Engineer: Which surface does our minibinder cover on this TetR family transcriptional regulator from Thermoactinomycetaceae?

Target: MTKHQERSSITLRKIKDAGLCLFARHGYHATSIDEIMREAGYTKGAFYGHFKSKEELFLAIMDERMLKHQTEIMDSFWVHEDDGLKTVSHHLEYILQQAQDDSWASIYFEFLANTRRNPEVQKKLAYMYSKWREFVIGFFQSLQDKGLIQINMDIQLLSATVIALFDGFNIQSYVDPNEDSRKHIQIISHLLGVTP

Starting binder: MVTKEEVKELMKEVDELLKDSTGNNLKELEERYERYQKAKEKLEALLEELYKNGEGGSPIAFAIRFMVSRFETSMFDIELKIEEQ

In silico complex, binder last:
């Protein structure tokens, strides 16, 4: 990586961090690019060197969050590789705990409501969902190849269904903090055919 | 069986293909797309070998699939930028 790429990477990270912070504090709609750049310590011109819009920034933050979750799943896969129930439960619990982060859920739902008629955003969102599905399929396939789970249905459909269930869990947890999300782990474990 | 040295050598080849992958004019975007495509193909060849050896469930196979997915995401983003030209 060149020195220019290093400085550009640092600037990009600071803009994303400032964006996420302000979205959490003030909401997505109410946060301006000017506020983000003041928080990041850069000019408004520096923003347009990286992003054409606030929507593009949010999608970049979302991609970074997805990458973080995928990386953590991969890291823990090697830590618990000999215990399928512990490995599957750990990953599901991690995902549910992230879903209970009230800041992210509210920002994400606000973003969707504000961008529902933006075909460029919808194209990127659909692509990101497809990549997340591919990751989950690969994870489940790896667990099955090691004999830790036994899937008796279409793995693509099951993976998409599990993701949809987690979206539903996010909504329920956002609305009702008394929802017992641990029961969802039991149901998903059953669908995956977790071996003892 | 795929060895750690084979993986290390492949990762050196991938890194060399992707170094100096910068710039946002049409020519630079197209060159960067082609470099990602070539790197992806090298990873896919290793992944095929892992499947043939019964290593499809290994941590290495999972990591390679993840890297292929990230390169595909980079290529998708480049396509969107090219469409904006």
């Amino acid at each position: 990586m060149t020195k220019h790429q290093e400085r550009s990477s640092i600037t990009l990270r600071k803009i994303k961090d400032a964006g996420l912070c302000l979205f959490a504090r003030h909401g997505y709609h109410a946060t301006s690019i000017d506020e983000i750049m003041r928080e990041a310590g850069y000019t408004k011109g520096a923003f347009y060197g990286h992003f054409k819009s606030k929507e593009e920034l949010f999608l970049a933050i979302m991609d970074e969050r997805m990458l973080k979750h995928q990386t953590e799943i991969m890291d823990s896969f090697w830590v618990h590789e000999d215990d399928g129930l512990k490995t599957v439960s750990h990953h599901l619990e991690y995902i549910l705990q992230q879903a209970q982060d009230d800041s992210w859920a509210s920002i994400y739902f606000e973003f969707l409501a504000n961008t529902r008629r933006n075909p460029e955003v919808q194209k990127k969102l659909a692509y990101m969902y497809s990549k997340w599905r591919e990751f989950v399929i690969g994870f489940f396939q790896s667990l099955q190849d090691k004999g830790l789970i036994q899937i008796n249905m279409d793995i693509q459909l099951l993976s998409a269904t599990v993701i949809a269930l987690f979206d539903g869990f996010n909504i329920q947890s956002y609305v009702d903090p008394n929802e017992d999300s641990r029961k969802h782990i039991q149901i998903i474990s059953h669908l995956l055919g977790v071996t003892p | 069986m795929v060895t750690k040295e084979e993986v290390k050598e492949l990762m050196k080849e991938v890194d060399e293909l992707l170094k100096d992958s910068t710039g946002n004019n049409l020519k630079e975007l197209e060159e960067r797309y082609e470099r990602y495509q070539k790197a992806k193909e090298k990873l896919e060849a290793l992944l095929e070998e892992l499947y043939k050896n019964g290593e499809g469930g290994s941590p290495i196979a999972f990591a390679i699939r993840f890297m292929v997915s990230r390169f595909e995401t980079s290529m998708f983003d480049i396509e969107l930028k090219i469409e904006e030209q």

Analyst: A mostly helical one. The binder's third helix lies across the target's hydrophobic L67, M74, F77, W78 and F135, then runs past Y127 and lysines K123, K124 and K131. All structures and changes in binding here are computed, not measured.

Engineer: What does D15L do, in the binder's first helix?

Analyst: It brings a large predicted gain and becomes the template, the best design so far. Aspartate had no steady partner, whereas leucine packs against the target's L67, plausibly burying hydrophobic surface. The same helix also gains contacts with the target's W78 and E81.

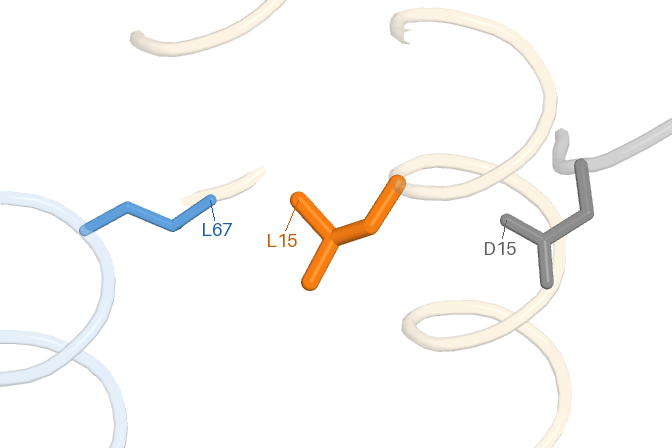
D15L beside target L67, with the old side chain gray (overlaid on the new pose), the new one orange and target residues blue. Throughout, dashed lines are the polar contacts of just the one model drawn; the text follows the consensus of the predictions, so the two can differ.

Engineer: And M11Y/P59W/S69I/R70Y?

Analyst: It scores far below the template. W59 reaches the target's F139 and L143 but leaves W78, while Y70 gives up the salt bridge to target D63. Y11 and I69 add contacts, so no single cause stands out.

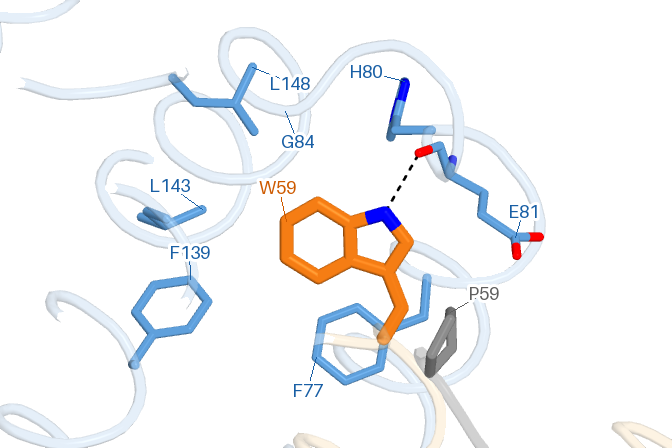
P59W with target F77, E81, F139 and L143.

Engineer: What about M11N/S58L/T73L/F76Q?

Analyst: The predicted effect is strongly negative. L73 touches more of the target, but Q76 loses the ring's packing against target K123 and Y127. The binder also shifts, shedding contacts with target W78, and the blame cannot be divided.

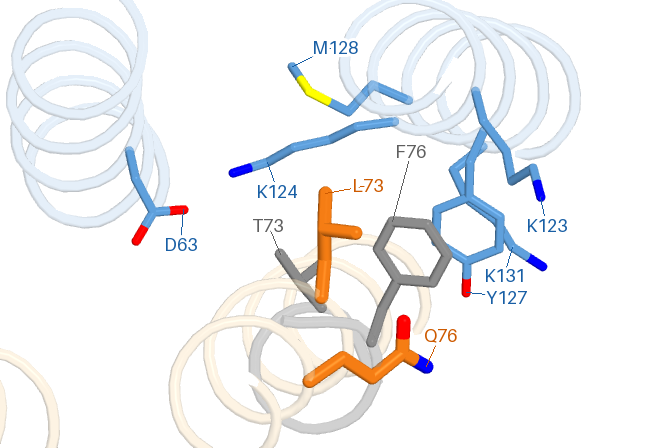
T73L and F76Q near target K123, K124, Y127 and M128.

Engineer: How does I60V fare, in the third helix?

Analyst: It underperforms badly in silico. Isoleucine rests on the target's W78, which the shorter valine only grazes. That lost packing may contribute, though it hardly explains so large a drop.

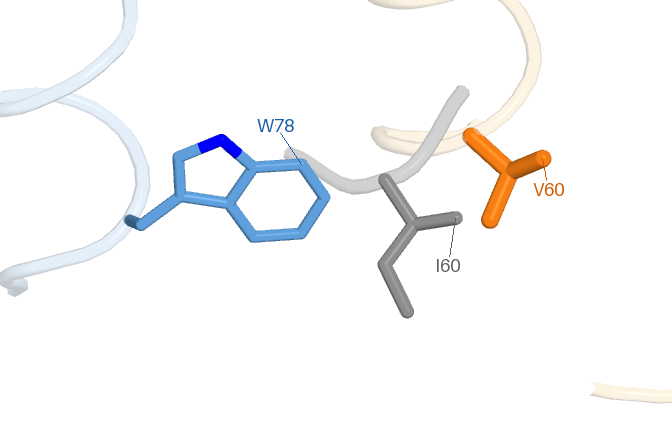
I60V beside target W78.

Engineer: What happens with L18V/G57H?

Analyst: A large predicted loss, with no reliable pose to interpret. Binder L18 had no steady target contact and loop residue G57 only marginal ones, so the contacts offer no explanation.

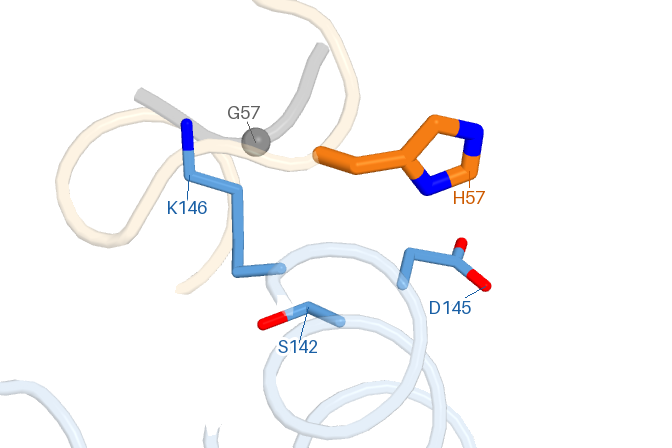
G57H near target S142, D145 and K146.

Engineer: And E72L alone?

Analyst: It is predicted to bind more weakly. The backbone hydrogen bond to target Y127 survives, but the salt bridge to target K131 goes. Losing that partner probably costs more than escaping the like charge of target E134 saves.

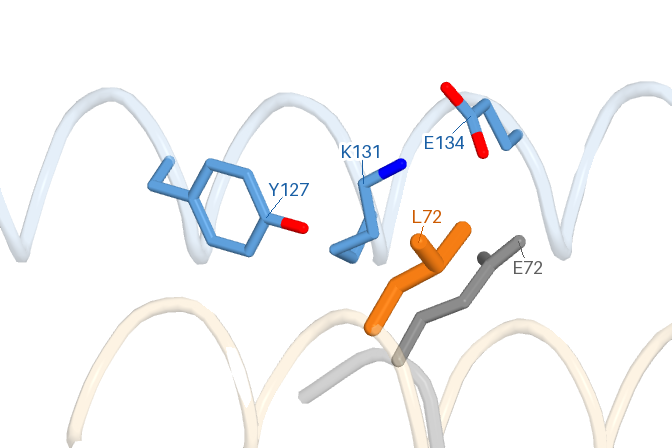
E72L with target Y127, K131 and E134.

Engineer: What comes of D20E/I60R/E72L/F76Q?

Analyst: It scores far below the template, and its placement is uncertain. The replaced binder residues contacted target Q5, W78, K131 and Y127, among others, so several footholds change at once and their new contacts are unknown.

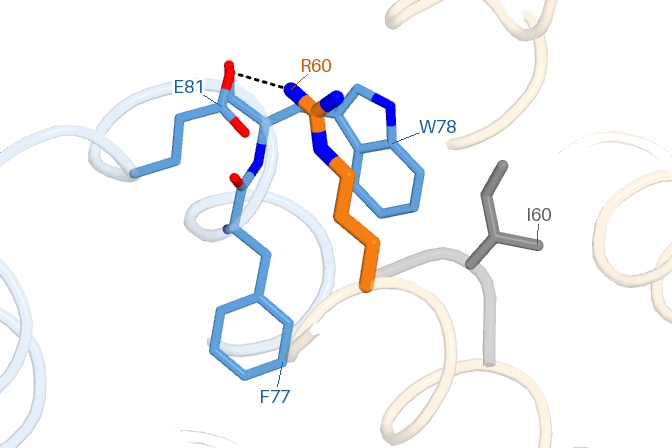
I60R near target F77, W78 and E81.

Engineer: What about F66S, midway along the third helix?

Analyst: The predicted effect is strongly negative. Phenylalanine packs among the target's L67, Q70, M74 and F135, while serine reaches only F135. A small polar side chain probably leaves this largely hydrophobic hollow unfilled.

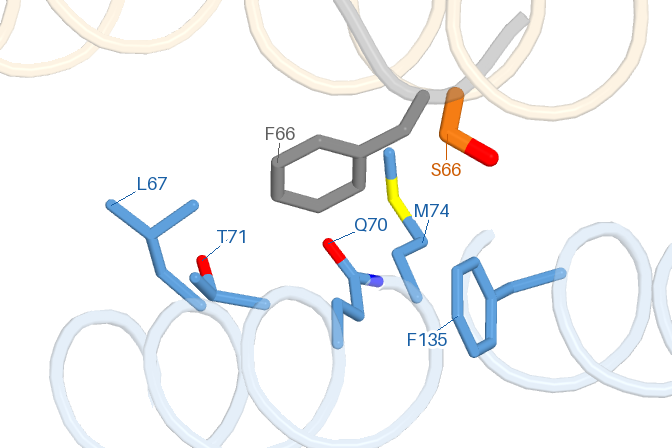
F66S among target L67, Q70, M74 and F135.

Engineer: And M11Q/T22V/P59I/F66W?

Analyst: It outperforms the template in silico and replaces it. W66 fills that hollow, adding packing on target T71 and a hydrogen bond to target Q70. Q11 trades packing on target M74 for hydrogen bonds to D75 and W78. I59 holds target F77 and W78, while V22 makes little contact. The credit belongs to the set.

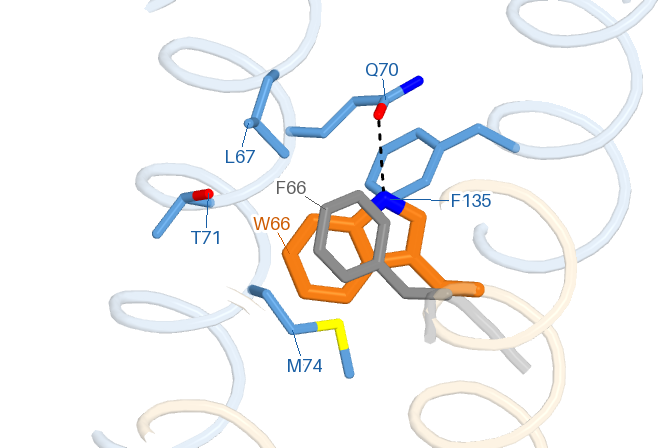
F66W among target L67, Q70, T71, M74 and F135.

Engineer: How does K4G/L15Y/N24S/I60A compare?

Analyst: It scores about level, so the template stays. G4 loses the salt bridge to target E81, while Y15 adds packing on target T71 and S24 hydrogen bonds to target G49's backbone. These may offset each other. Binder I60 only grazes target W78 in this template, perhaps leaving alanine little to lose.

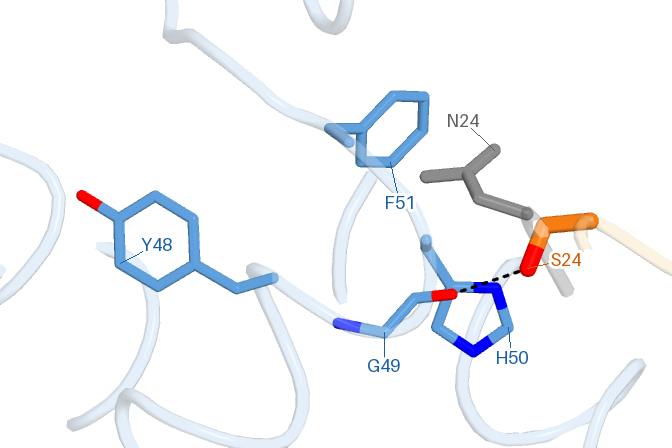
N24S beside target Y48, G49, H50 and F51.

Engineer: And K19I/S21A/R70K/E84N?

Analyst: Predicted binding is essentially unchanged. I19 gains packing on target L67, but A21 loses hydrogen bonds to target S8. K70 and N84 give up salt bridges to target D63 and K52 and form hydrogen bonds instead, so the exchanges may balance.

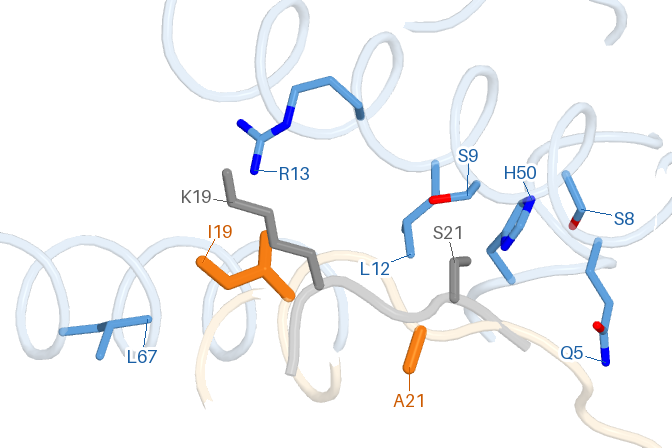
S21A and K19I with target S8, S9, L12 and L67.

Engineer: What does Q11E/N24D/S69D/L80V do?

Analyst: It gives a predicted loss. E11 loses glutamine's hydrogen bonds and puts a negative charge beside target D75, a plausible penalty. D69 pairs with target K131 but sits near E134, and V80 no longer reaches target K123 and K124.

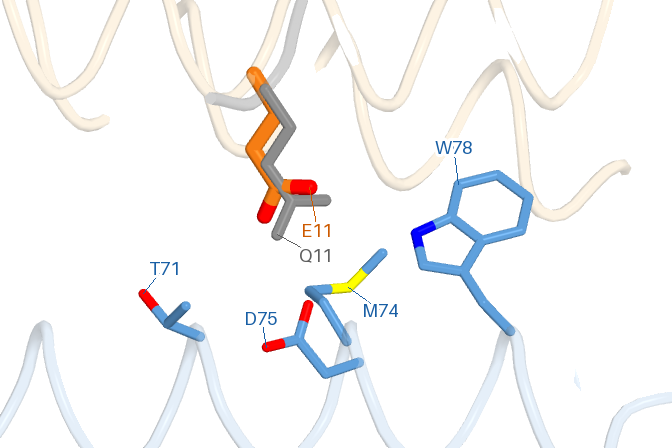
Q11E near target D75 and W78.

Engineer: What about G57A/E83D?

Analyst: The predicted effect is neutral. A57 settles against target D145, while D83 loses a marginal contact with target K123. Both are small changes at the rim.

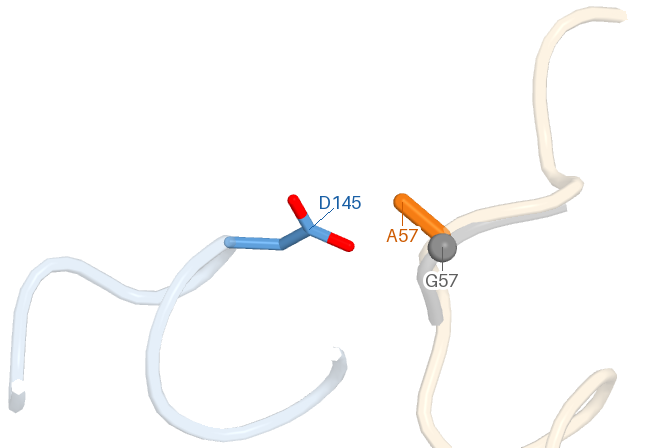
G57A beside target D145.

Engineer: And I59M/E72M?

Analyst: It ties with the template in silico. M59 leaves target W78 for S142 and K146. M72 loses the salt bridge but, unlike leucine, packs against target K131, which may compensate.

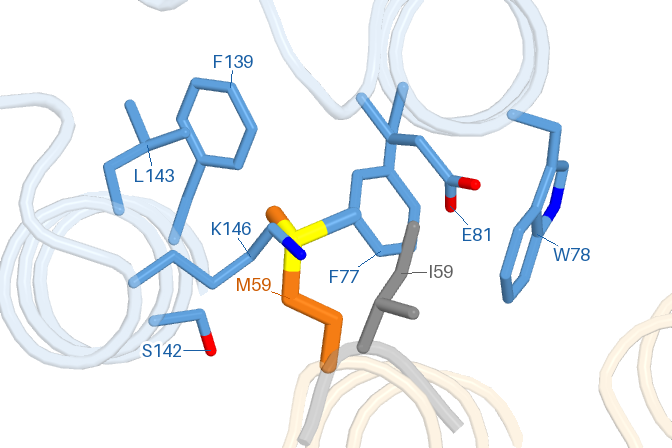
I59M with target F77, W78, S142 and K146.

Engineer: How does A63R/E72M/T73F/F76M fare?

Analyst: It is predicted to bind much more weakly, although R63 forms a salt bridge with target D75 and F73 adds packing. M76 leaves target K123 and K124, and the binder's first helix loses contacts with target W78. Extra bulk may disturb the fit.

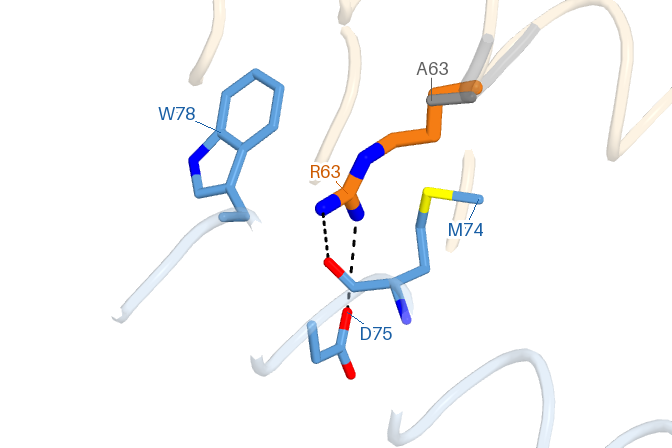
A63R with target M74, D75 and W78.

Engineer: And A63L/L80Q?

Analyst: It scores below the template. L63 adds packing on target M74, but binder K4 and I59 lose contacts with target W78, again suggesting crowding. Q80 also drops target K123, so either edit could be responsible.

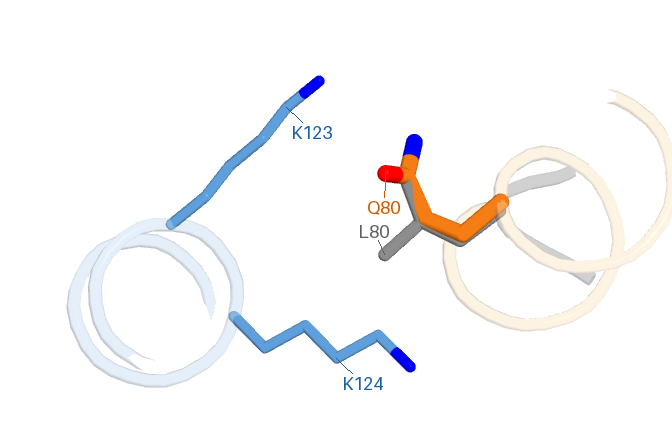
L80Q beside target K123 and K124.

Engineer: What does F76Y change?

Analyst: Very little in predicted binding. Tyrosine still packs on target Y127, though no longer on K123 and K124. Keeping the ring against Y127 may be enough.

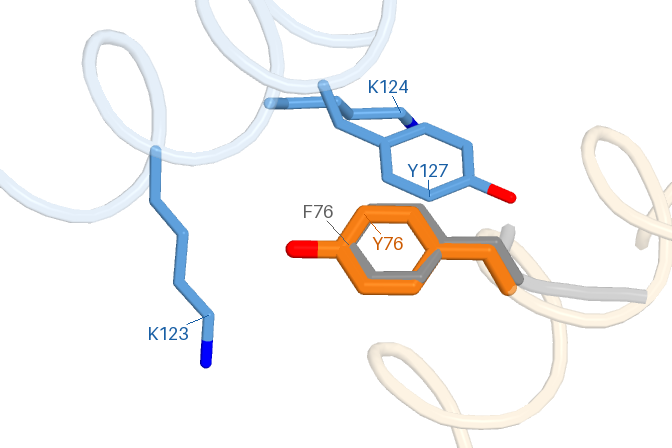
F76Y with target K123, K124 and Y127.

Engineer: And G57H/R70I?

Analyst: The predicted effect is positive, making this the template. H57 packs against target Q141 and D145. I70 keeps the packing on target L67 without the salt bridge to D63, which is evidently dispensable here. Neither edit is isolated, but G57H clearly need not cause the loss seen alongside L18V.

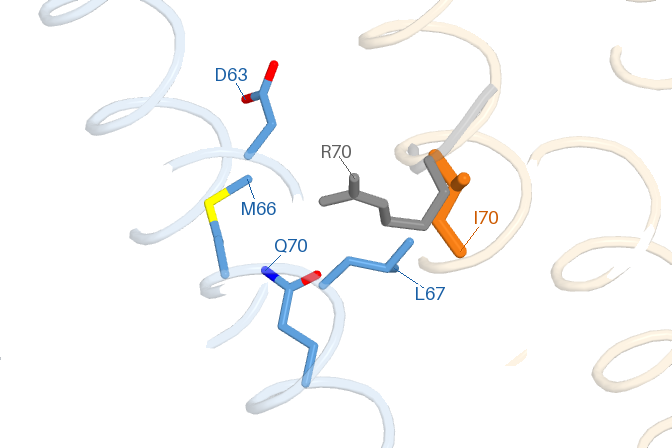
R70I near target D63, M66, L67 and Q70.

Engineer: Which design is best overall?

Analyst: That one, carrying M11Q/D15L/T22V/G57H/P59I/F66W/R70I. It scores far above the start, with a confidently predicted interface.

Final binder: MVTKEEVKELQKEVLELLKDSVGNNLKELEERYERYQKAKEKLEALLEELYKNGEGHSIIAFAIRWMVSIFETSMFDIELKIEEQ

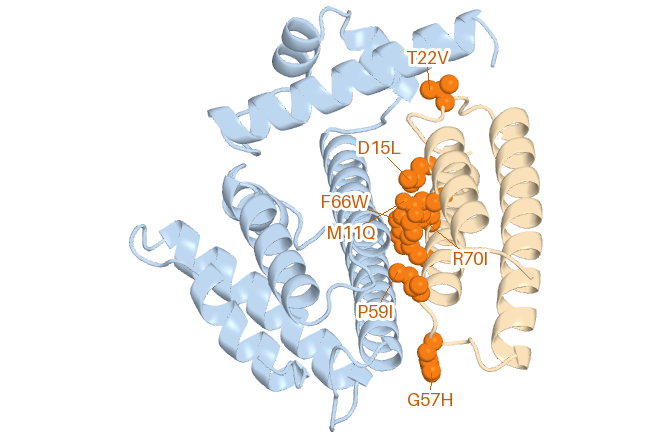
The final complex, with the target pale blue, the binder pale orange and side chains that differ from the start as orange spheres.

Engineer: So what does this target want from a binder?

Analyst: The predictions favor hydrophobic cover for target L67, M74, F77, W78 and F135. The firmest evidence, from single edits, supports leucine over aspartate at binder position 15 and a large aromatic at 66. Binder F62, I59 and I70 complete that cover, with I60 preferred to valine where tested alone. Farther along, the predictions favor an aromatic at binder 76 against target Y127, and a side chain at 72 that engages target K131, such as glutamate. Neutral hydrogen bonding at binder 11 appears to suit target D75 and W78.

They disfavor serine at binder 66 and leucine at 72. Less certainly, since these came with other edits, avoid bulk at 63, glutamine at 76 and an acid at 11.